Biochemist: The site on this STAS/SEC14 domain-containing protein from Xanthocytophaga mixes aromatic and aliphatic side chains with aspartates. How does a binder cover the greasy parts without stranding the polar groups away from water? Our starting point is a 64-residue minibinder.

The target sequence is: MKTSKATSYGNMKLKFDTDNIVVYYDKVNQWLFVSCANQLTFIEARKGFGECLEFIEQNHCSRLIIDSYAIKYSPLLPEINRWLVNEWLPTANEQGLRYIAQLTPPEQEWRLFNANNSLVIPPTVQIELFTSLVNAVKWLYIQE

The starting binder is: NDDPLDKIIKHIEKAILRIKIKRLKAKIDNGDGDDDETKKIKKSIKSLEKRIKQIDKELEEEDN

The predicted pose of the binder on its target:
Amino acid sequence: MKTSKATSYGNMKLKFDTDNIVVYYDKVNQWLFVSCANQLTFIEARKGFGECLEFIEQNHCSRLIIDSYAIKYSPLLPEINRWLVNEWLPTANEQGLRYIAQLTPPEQEWRLFNANNSLVIPPTVQIELFTSLVNAVKWLYIQE
Amino acid sequence: NDDPLDKIIKHIEKAILRIKIKRLKAKIDNGDGDDDETKKIKKSIKSLEKRIKQIDKELEEEDN
């Protein structure tokens, strides 16, 4: 049970909130903001990103910021990465998602959205890595 | 300065800081650290709250 209330403030409306994943919608800029932390569980990822899918469809949202700066590695991350790339991302792209700005620490080698020979990111989606919030927002702001 | 990008970045920075505070408070509530760790966490929370108040002040000045 959450004890501190996460609420809407400024442009940001709270859409989903657990210990390790928080989803906001920025109504003015019409993009989603997701914050992931700690040892994110597969259930939390499915629920939080599932909420994003519903919102992308309803609002034709093309842009997403992911703050993964505080995520800690766990054996679940490869499973989450595979699900995100193979199942979540193609659905989100079909619903209108085009741009993802992913915030990561500078020397982190693993990512939520990572591609390899068996994990292919749709060519109509651009995923960019940033270590700076300012640069991530600047890049996302100039997208369609 | 009426650069809308500056306002956007400040609102997102506030959201990030509030999420950090929420997670730090949860560490205290779960009893994850000893007394020294708890003291460090409380100091961090206070620093983050001060930064949020400064951002709020900057946003108010931009509305004028």

Structural biologist: All the structures and binding effects here are computed, so experiments might tell a different story. The binder's first helix lies across the site. Its L5, I8, I9, I12 and I16 cover a hydrophobic patch that includes target W31, F33, L133, V137 and Y141. Farther along, binder I19 rests on target V22 and Y24, K22 pairs with target D17, and R23 hydrogen-bonds to target S35. Each mutant is built on the current lead and compared with it.

Biochemist: What happens with I8L, A15E and I16L?

Structural biologist: Predicted affinity decreases. Both leucines keep the isoleucines' neighbours, with L8 adding target V137 and L16 adding target D67. Position 15 trades contact with target Y9 for a hydrogen bond to target Y24. Partly burying a carboxylate may cost more than that bond repays, but the swaps cannot be judged separately.

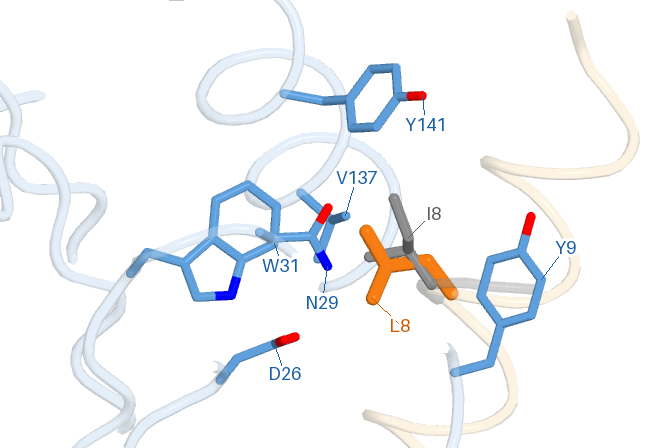
I8L near target N29, W31, V137 and Y141, with the old side chain gray, the new one orange and target residues blue. Here and below, any dashes link polar atoms that lie close in one sampled model; the description keeps to bonds found in a majority of the models.

Biochemist: And L5F, I12A and A15K?

Structural biologist: This mutant underperforms in silico. Binder I12 sits against target W31, F33, L133 and V137, whereas alanine only grazes that area. F5 exchanges target V137 for I142, K15 leans on target Y24 instead of Y9, and the binder shifts. Lost packing at position 12 plausibly contributes.

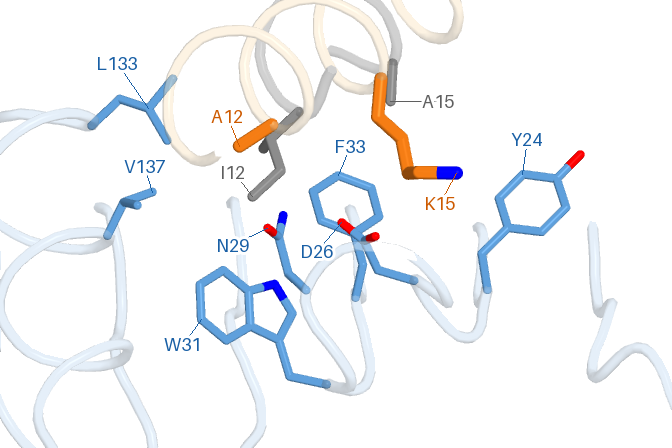
I12A and A15K with target Y24, W31, F33, L133 and V137.

Biochemist: How about I12V with R23Q?

Structural biologist: It is predicted to bind more weakly. Of the isoleucine's partners, valine keeps only target V137, and the shorter, neutral glutamine loses arginine's hydrogen bonds to target S35. The binder shifts and its K20 forms a salt bridge with target D67, apparently too little to compensate.

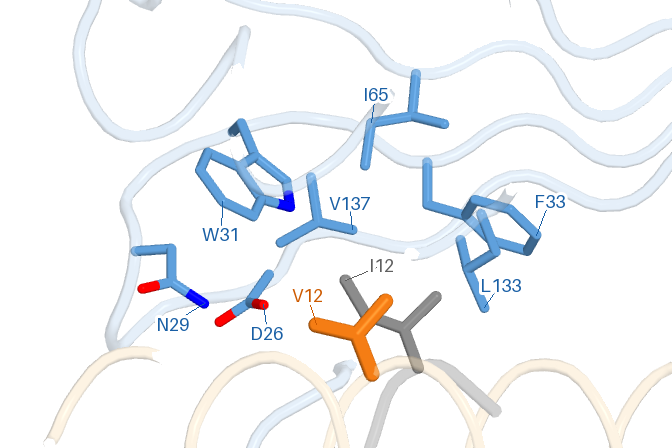
I12V among target W31, F33, L133 and V137.

Biochemist: What do H11R and I12N do?

Structural biologist: Predicted affinity increases, and this becomes the current lead. H11 only brushes target G10, and R11 has no lasting partner. N12 keeps target L133 and V137 but leaves W31 and F33. Nearby, binder K14, A15 and I16 gain contact with target Y9, F33 and D67, respectively. Perhaps the helix settles better, though neither swap can take sole credit.

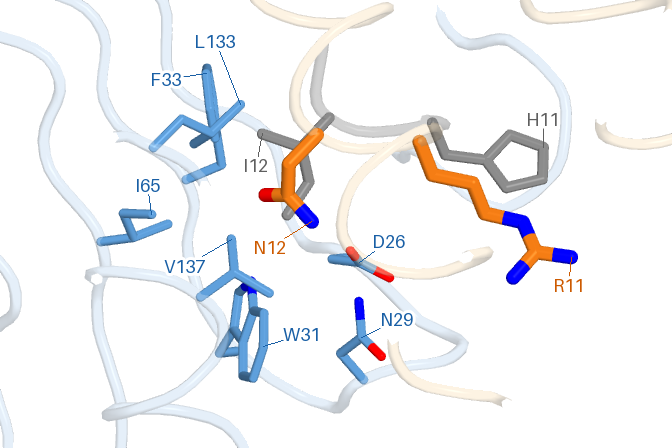
I12N and H11R with target D26, W31, L133 and V137.

Biochemist: Then I8L, E13L and I16F?

Structural biologist: That is a large predicted loss, with no reliable placement of the binder. In the current lead, I8 lies against target W31 and Y141, while E13 and I16 both touch target L133. Without a trustworthy new structure, the cause stays open.

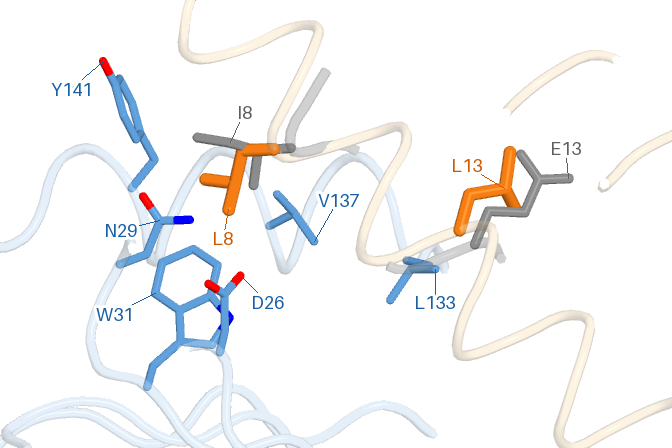
I8L and E13L with target W31, L133, V137 and Y141.

Biochemist: What about K22I alone?

Structural biologist: Predicted affinity decreases sharply, and the binding arrangement becomes uncertain. Binder K22 forms a salt bridge with target D17, hydrogen-bonds to the backbone of target T18 and lies along target S4, K5 and A6. Isoleucine offers neither charge nor a side-chain donor, so this single swap suggests that the lysine is a polar anchor.

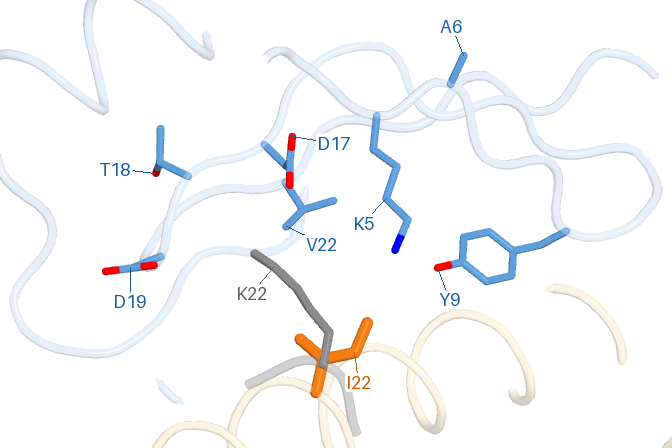
K22I near target K5, A6, D17 and T18.

Biochemist: And K22F together with K25M?

Structural biologist: It is predicted to bind far more weakly, again without a dependable structure. Binder K25 scarcely reaches target S4, so the likelier cause is position 22, where an aromatic ring cannot replace the charge pairing with target D17.

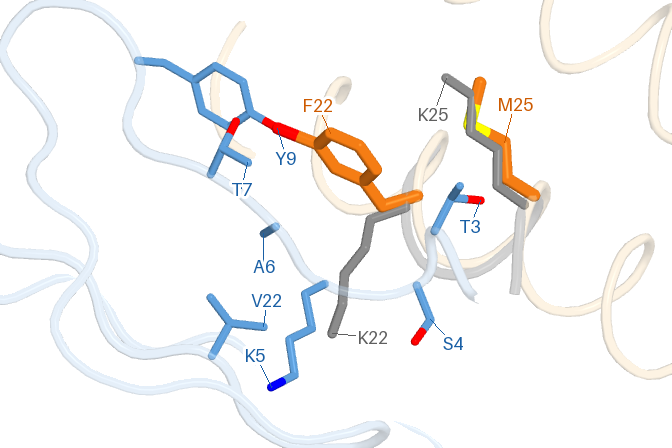
K22F and K25M beside target S4, K5, A6 and Y9.

Biochemist: How do I9W, I16N and I19F fare?

Structural biologist: They underperform badly in silico, leaving no clear binding mode. In the current lead, I9 covers target V134 and V137, I16 meets target F33 and L133, and I19 meets target V22, Y24 and F33. Bulky rings might crowd these surfaces and an amide might cover them poorly, but that is conjecture.

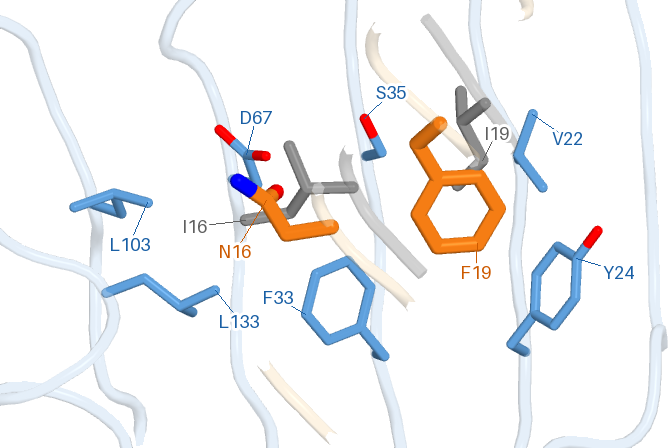
I19F and I16N with target V22, Y24, F33 and L133.

Biochemist: What comes of E13Y and R23K?

Structural biologist: Predicted affinity is about unchanged, so the current lead stays. Where E13 touches only target L133, tyrosine also reaches target M12 and F33 and hydrogen-bonds to target W31. K23 gives up arginine's bonds to target D19 and S35 for a salt bridge with target D17. The binder sits differently, so these contacts may not transfer to the usual arrangement.

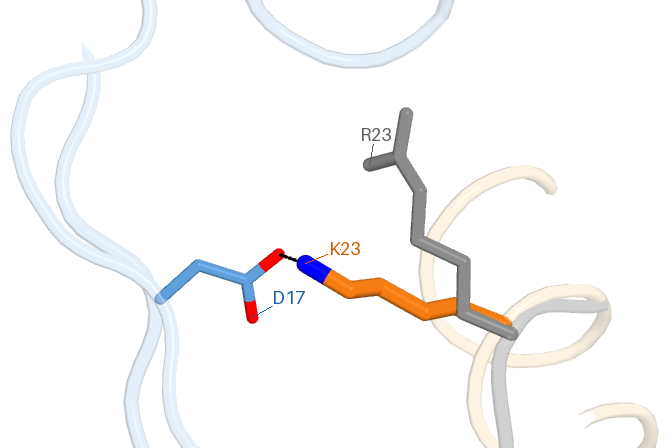
R23K and target D17, with the old binder overlaid on the new pose.

Biochemist: And I8A with K25R?

Structural biologist: The mutant roughly ties in silico and is not kept. A8 still touches target W31 and Y141 but loses N29 and V137, while R25 finds no stable partner. Binder N12 gains hydrogen bonds to target D26 and W31, which may offset the reduced packing and the lost bond from R18 to target T7.

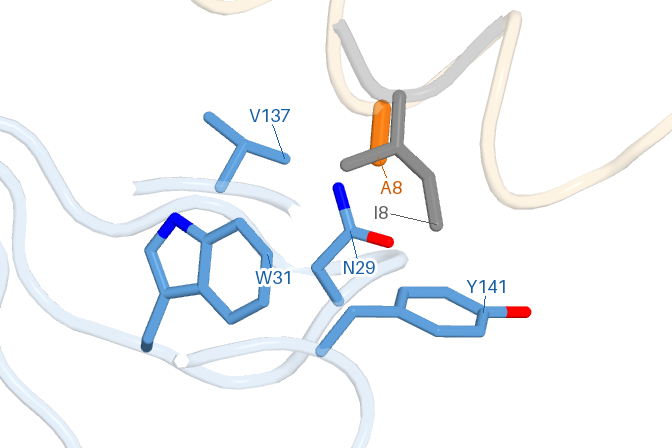
I8A beside target N29, W31, V137 and Y141.

Biochemist: What about N12K, K22R and D29V?

Structural biologist: Together they give a predicted loss. K12 adds a salt bridge to target D26. R22 keeps the bridge to target D17 but loses the T18 backbone bond and the contacts along target S4 to A6. V29 drops a faint contact with the target's N-terminus. Pairing charges, it seems, does not guarantee a good fit.

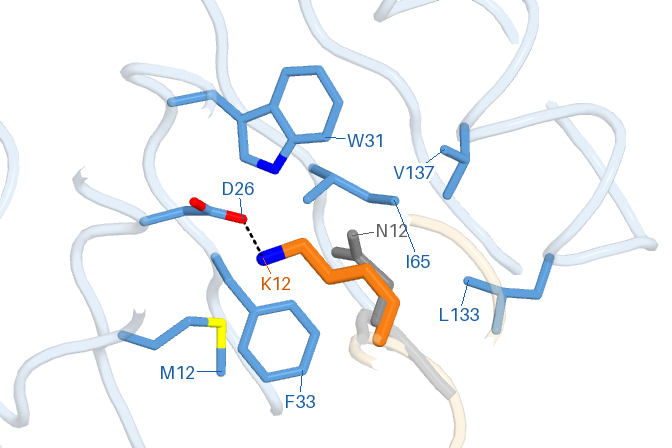
N12K among target D26, W31, L133 and V137.

Biochemist: What does A15L do by itself?

Structural biologist: It is predicted to bind more tightly and becomes the current lead. Alanine touches only target F33, whereas leucine reaches target Y9, M12, Y24 and F33. The larger hydrocarbon probably fills space among those rings and the methionine, burying enough nonpolar surface to outweigh losses elsewhere, including the bond from R23 to the target's D19 backbone.

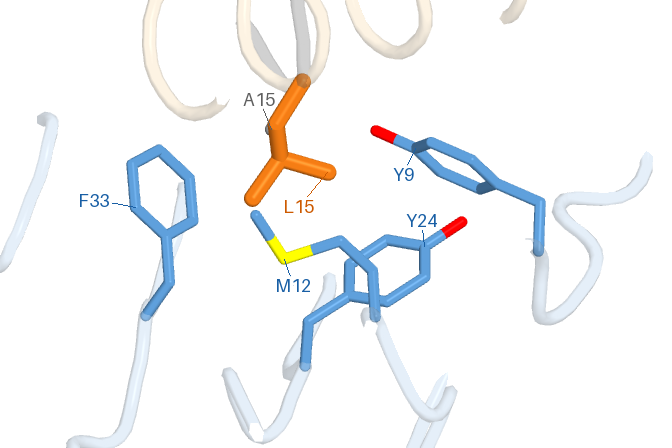
A15L among target Y9, M12, Y24 and F33.

Biochemist: How about I8Y and R23W?

Structural biologist: Predicted affinity decreases steeply. Y8 loses target W31 and V137 and picks up V28. W23 spreads over target D19 through V22 and still hydrogen-bonds to target S35, though no longer to its backbone. The contacts alone do not explain so large a drop, and they warn that touching more of the target need not help.

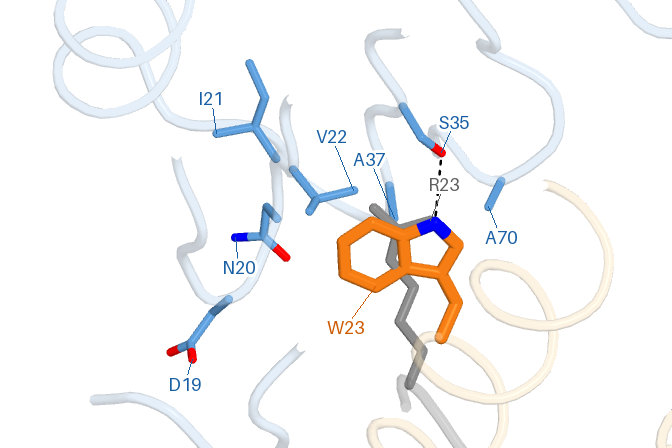
R23W with target D19, N20, V22, S35 and A37.

Biochemist: And P4V, I16F and R23S?

Structural biologist: That combination underperforms in silico. Position 4 only skims target Y141 either way. F16 extends to target D67, Y69 and L103, but S23 loses the hydrogen bonds to target S35 and the contact with A37. Serine may simply be too short, although the phenylalanine could share the blame.

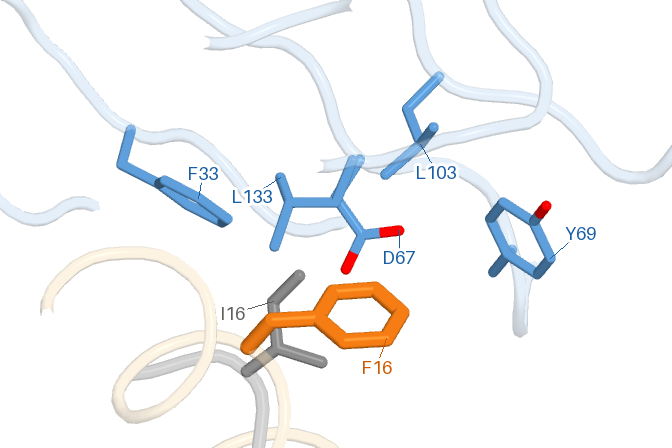
I16F among target F33, D67, Y69, L103 and L133.

Biochemist: What happens with K14L, R23K and D29V?

Structural biologist: The mutant is predicted to bind much more weakly. L14 lets go of target Y9, V29 has no regular partner, and K23 bonds to the backbone of target D19 instead of S35. Binder R18 and K22 also lose their bonds to target T7 and T18. The earlier mutant carrying R23K holds level in a different pose, so this lysine's effect may depend on context.

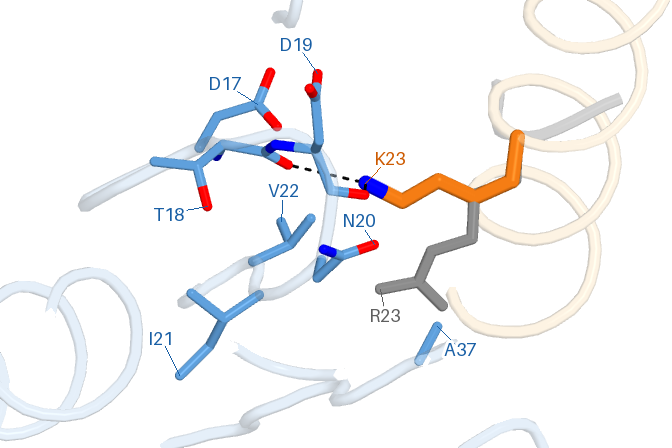
R23K near target D17, T18, D19 and A37.

Biochemist: Then I8P, L15A and K22I?

Structural biologist: There is a large predicted loss, and no credible complex to inspect. L15A undoes a favorable swap, and K22I is already very costly alone in the predictions. Proline, lacking a backbone NH, may also disturb the helix where I8 meets target W31 and Y141.

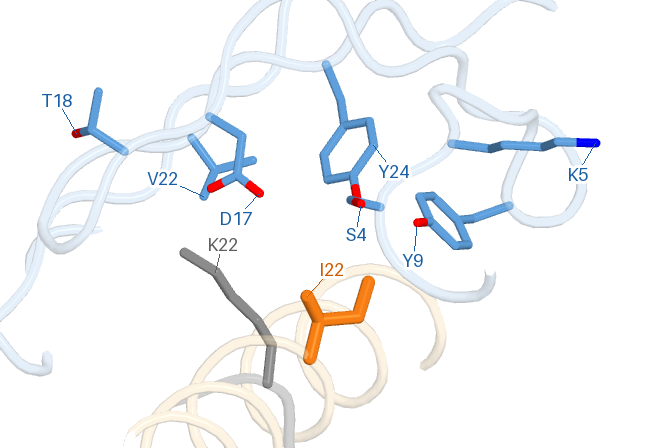
K22I with target S4, D17, T18 and V22.

Biochemist: What about R11E, D29K and I41L?

Structural biologist: Predicted binding is essentially the same, and the current lead stands. Position 11 grazes target M12 with either charge, K29 loses a marginal contact with target M1 to S4, and position 41, on the binder's second helix, stays out of contact. These positions appear peripheral.

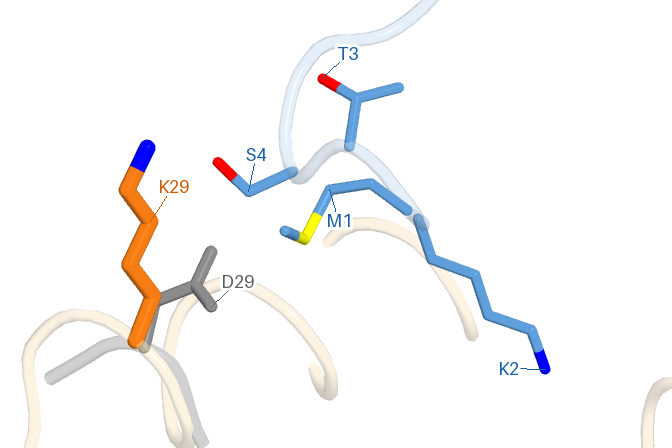
D29K with target M1, K2, T3 and S4.

Biochemist: How do I8A, K14R and R18H fare?

Structural biologist: They outperform the current lead in silico and are carried forward. A8 keeps only target Y141. R14 and H18 both stay against target Y9, although position 18 loses its bond to target T7, and K22 its bond to target T18. Binder N12 gains hydrogen bonds to target D26 and W31, as in the other I8A mutant, suggesting that a small residue at 8 lets the amide settle in. That earlier mutant only ties, however, so I8A cannot claim the gain alone.

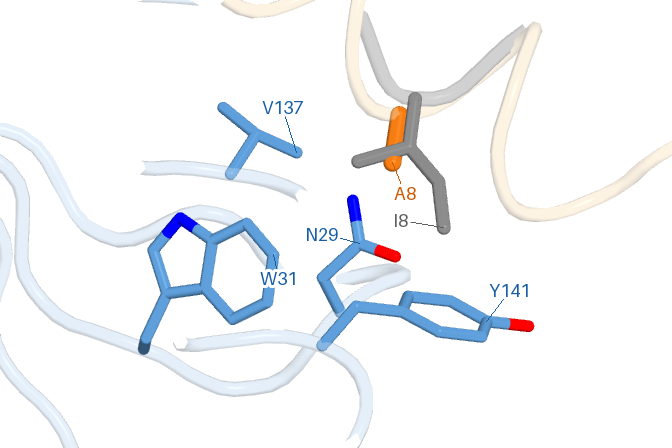
I8A with target N29, W31, V137 and Y141.

Biochemist: And L15V with I19L?

Structural biologist: Predicted affinity decreases, so neither is kept. V15 retains target M12, Y24 and F33, while L19 holds target V22 and Y24 but loses F33 and S35. Binder R23 also loses its bond to the target's S35 backbone. Side-chain shape seems to matter even among similar hydrocarbons.

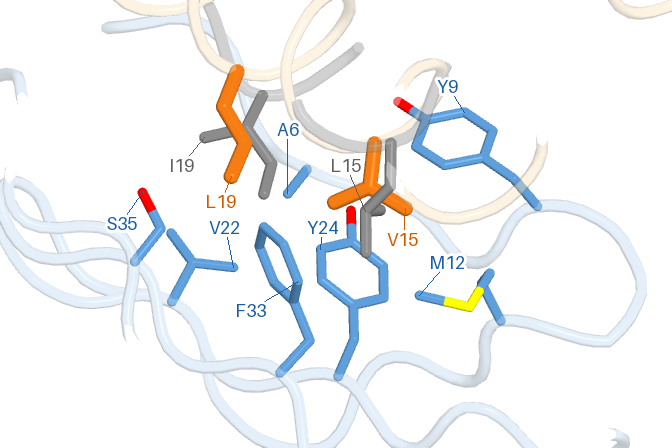
I19L and L15V with target M12, V22, Y24, F33 and S35.

Biochemist: Which design comes out best overall?

Structural biologist: The one carrying I8A, H11R, I12N, K14R, A15L and R18H. It is predicted to bind far more tightly than the start, with a confidently modelled interface.

Its sequence is: NDDPLDKAIKRNERLILHIKIKRLKAKIDNGDGDDDETKKIKKSIKSLEKRIKQIDKELEEEDN

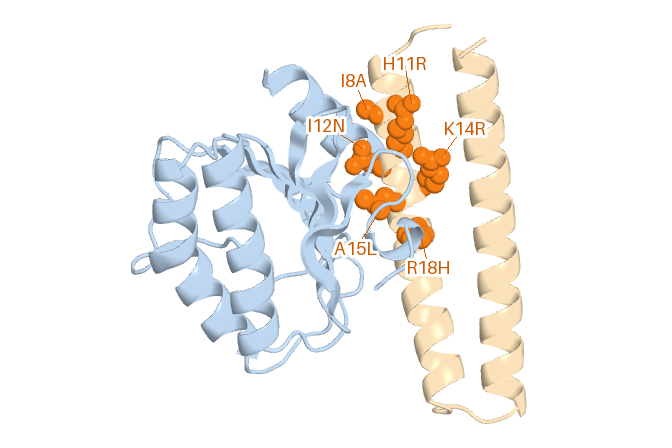
The whole final complex, with the target pale blue, the binder pale orange and side chains that differ from the start as orange spheres.

Biochemist: So what does this target want from a binder?

Structural biologist: The predictions favor a helix with an aliphatic face and precisely placed polar groups. Binder L5 and I9 cover the target helix around V137, while L15, I16 and I19 surround target F33. Leucine at 15 is the one gain traced to a single swap. Asparagine at 12, whose amide can both donate and accept hydrogen bonds, suits target D26 and W31 when alanine occupies position 8. Binder R14 and H18 lie against target Y9. At the polar end, the models prefer lysine at 22 for target D17 and arginine at 23 for target S35.

The clearest thing to avoid is a hydrophobic residue at 22. Less certainly, because the swaps come in groups, the predictions disfavor replacing R23, I16 or I19, putting a charge at 15, using alanine, valine or lysine at 12, and placing tyrosine or proline at 8. Binder positions 11, 29 and 41 look freer to vary.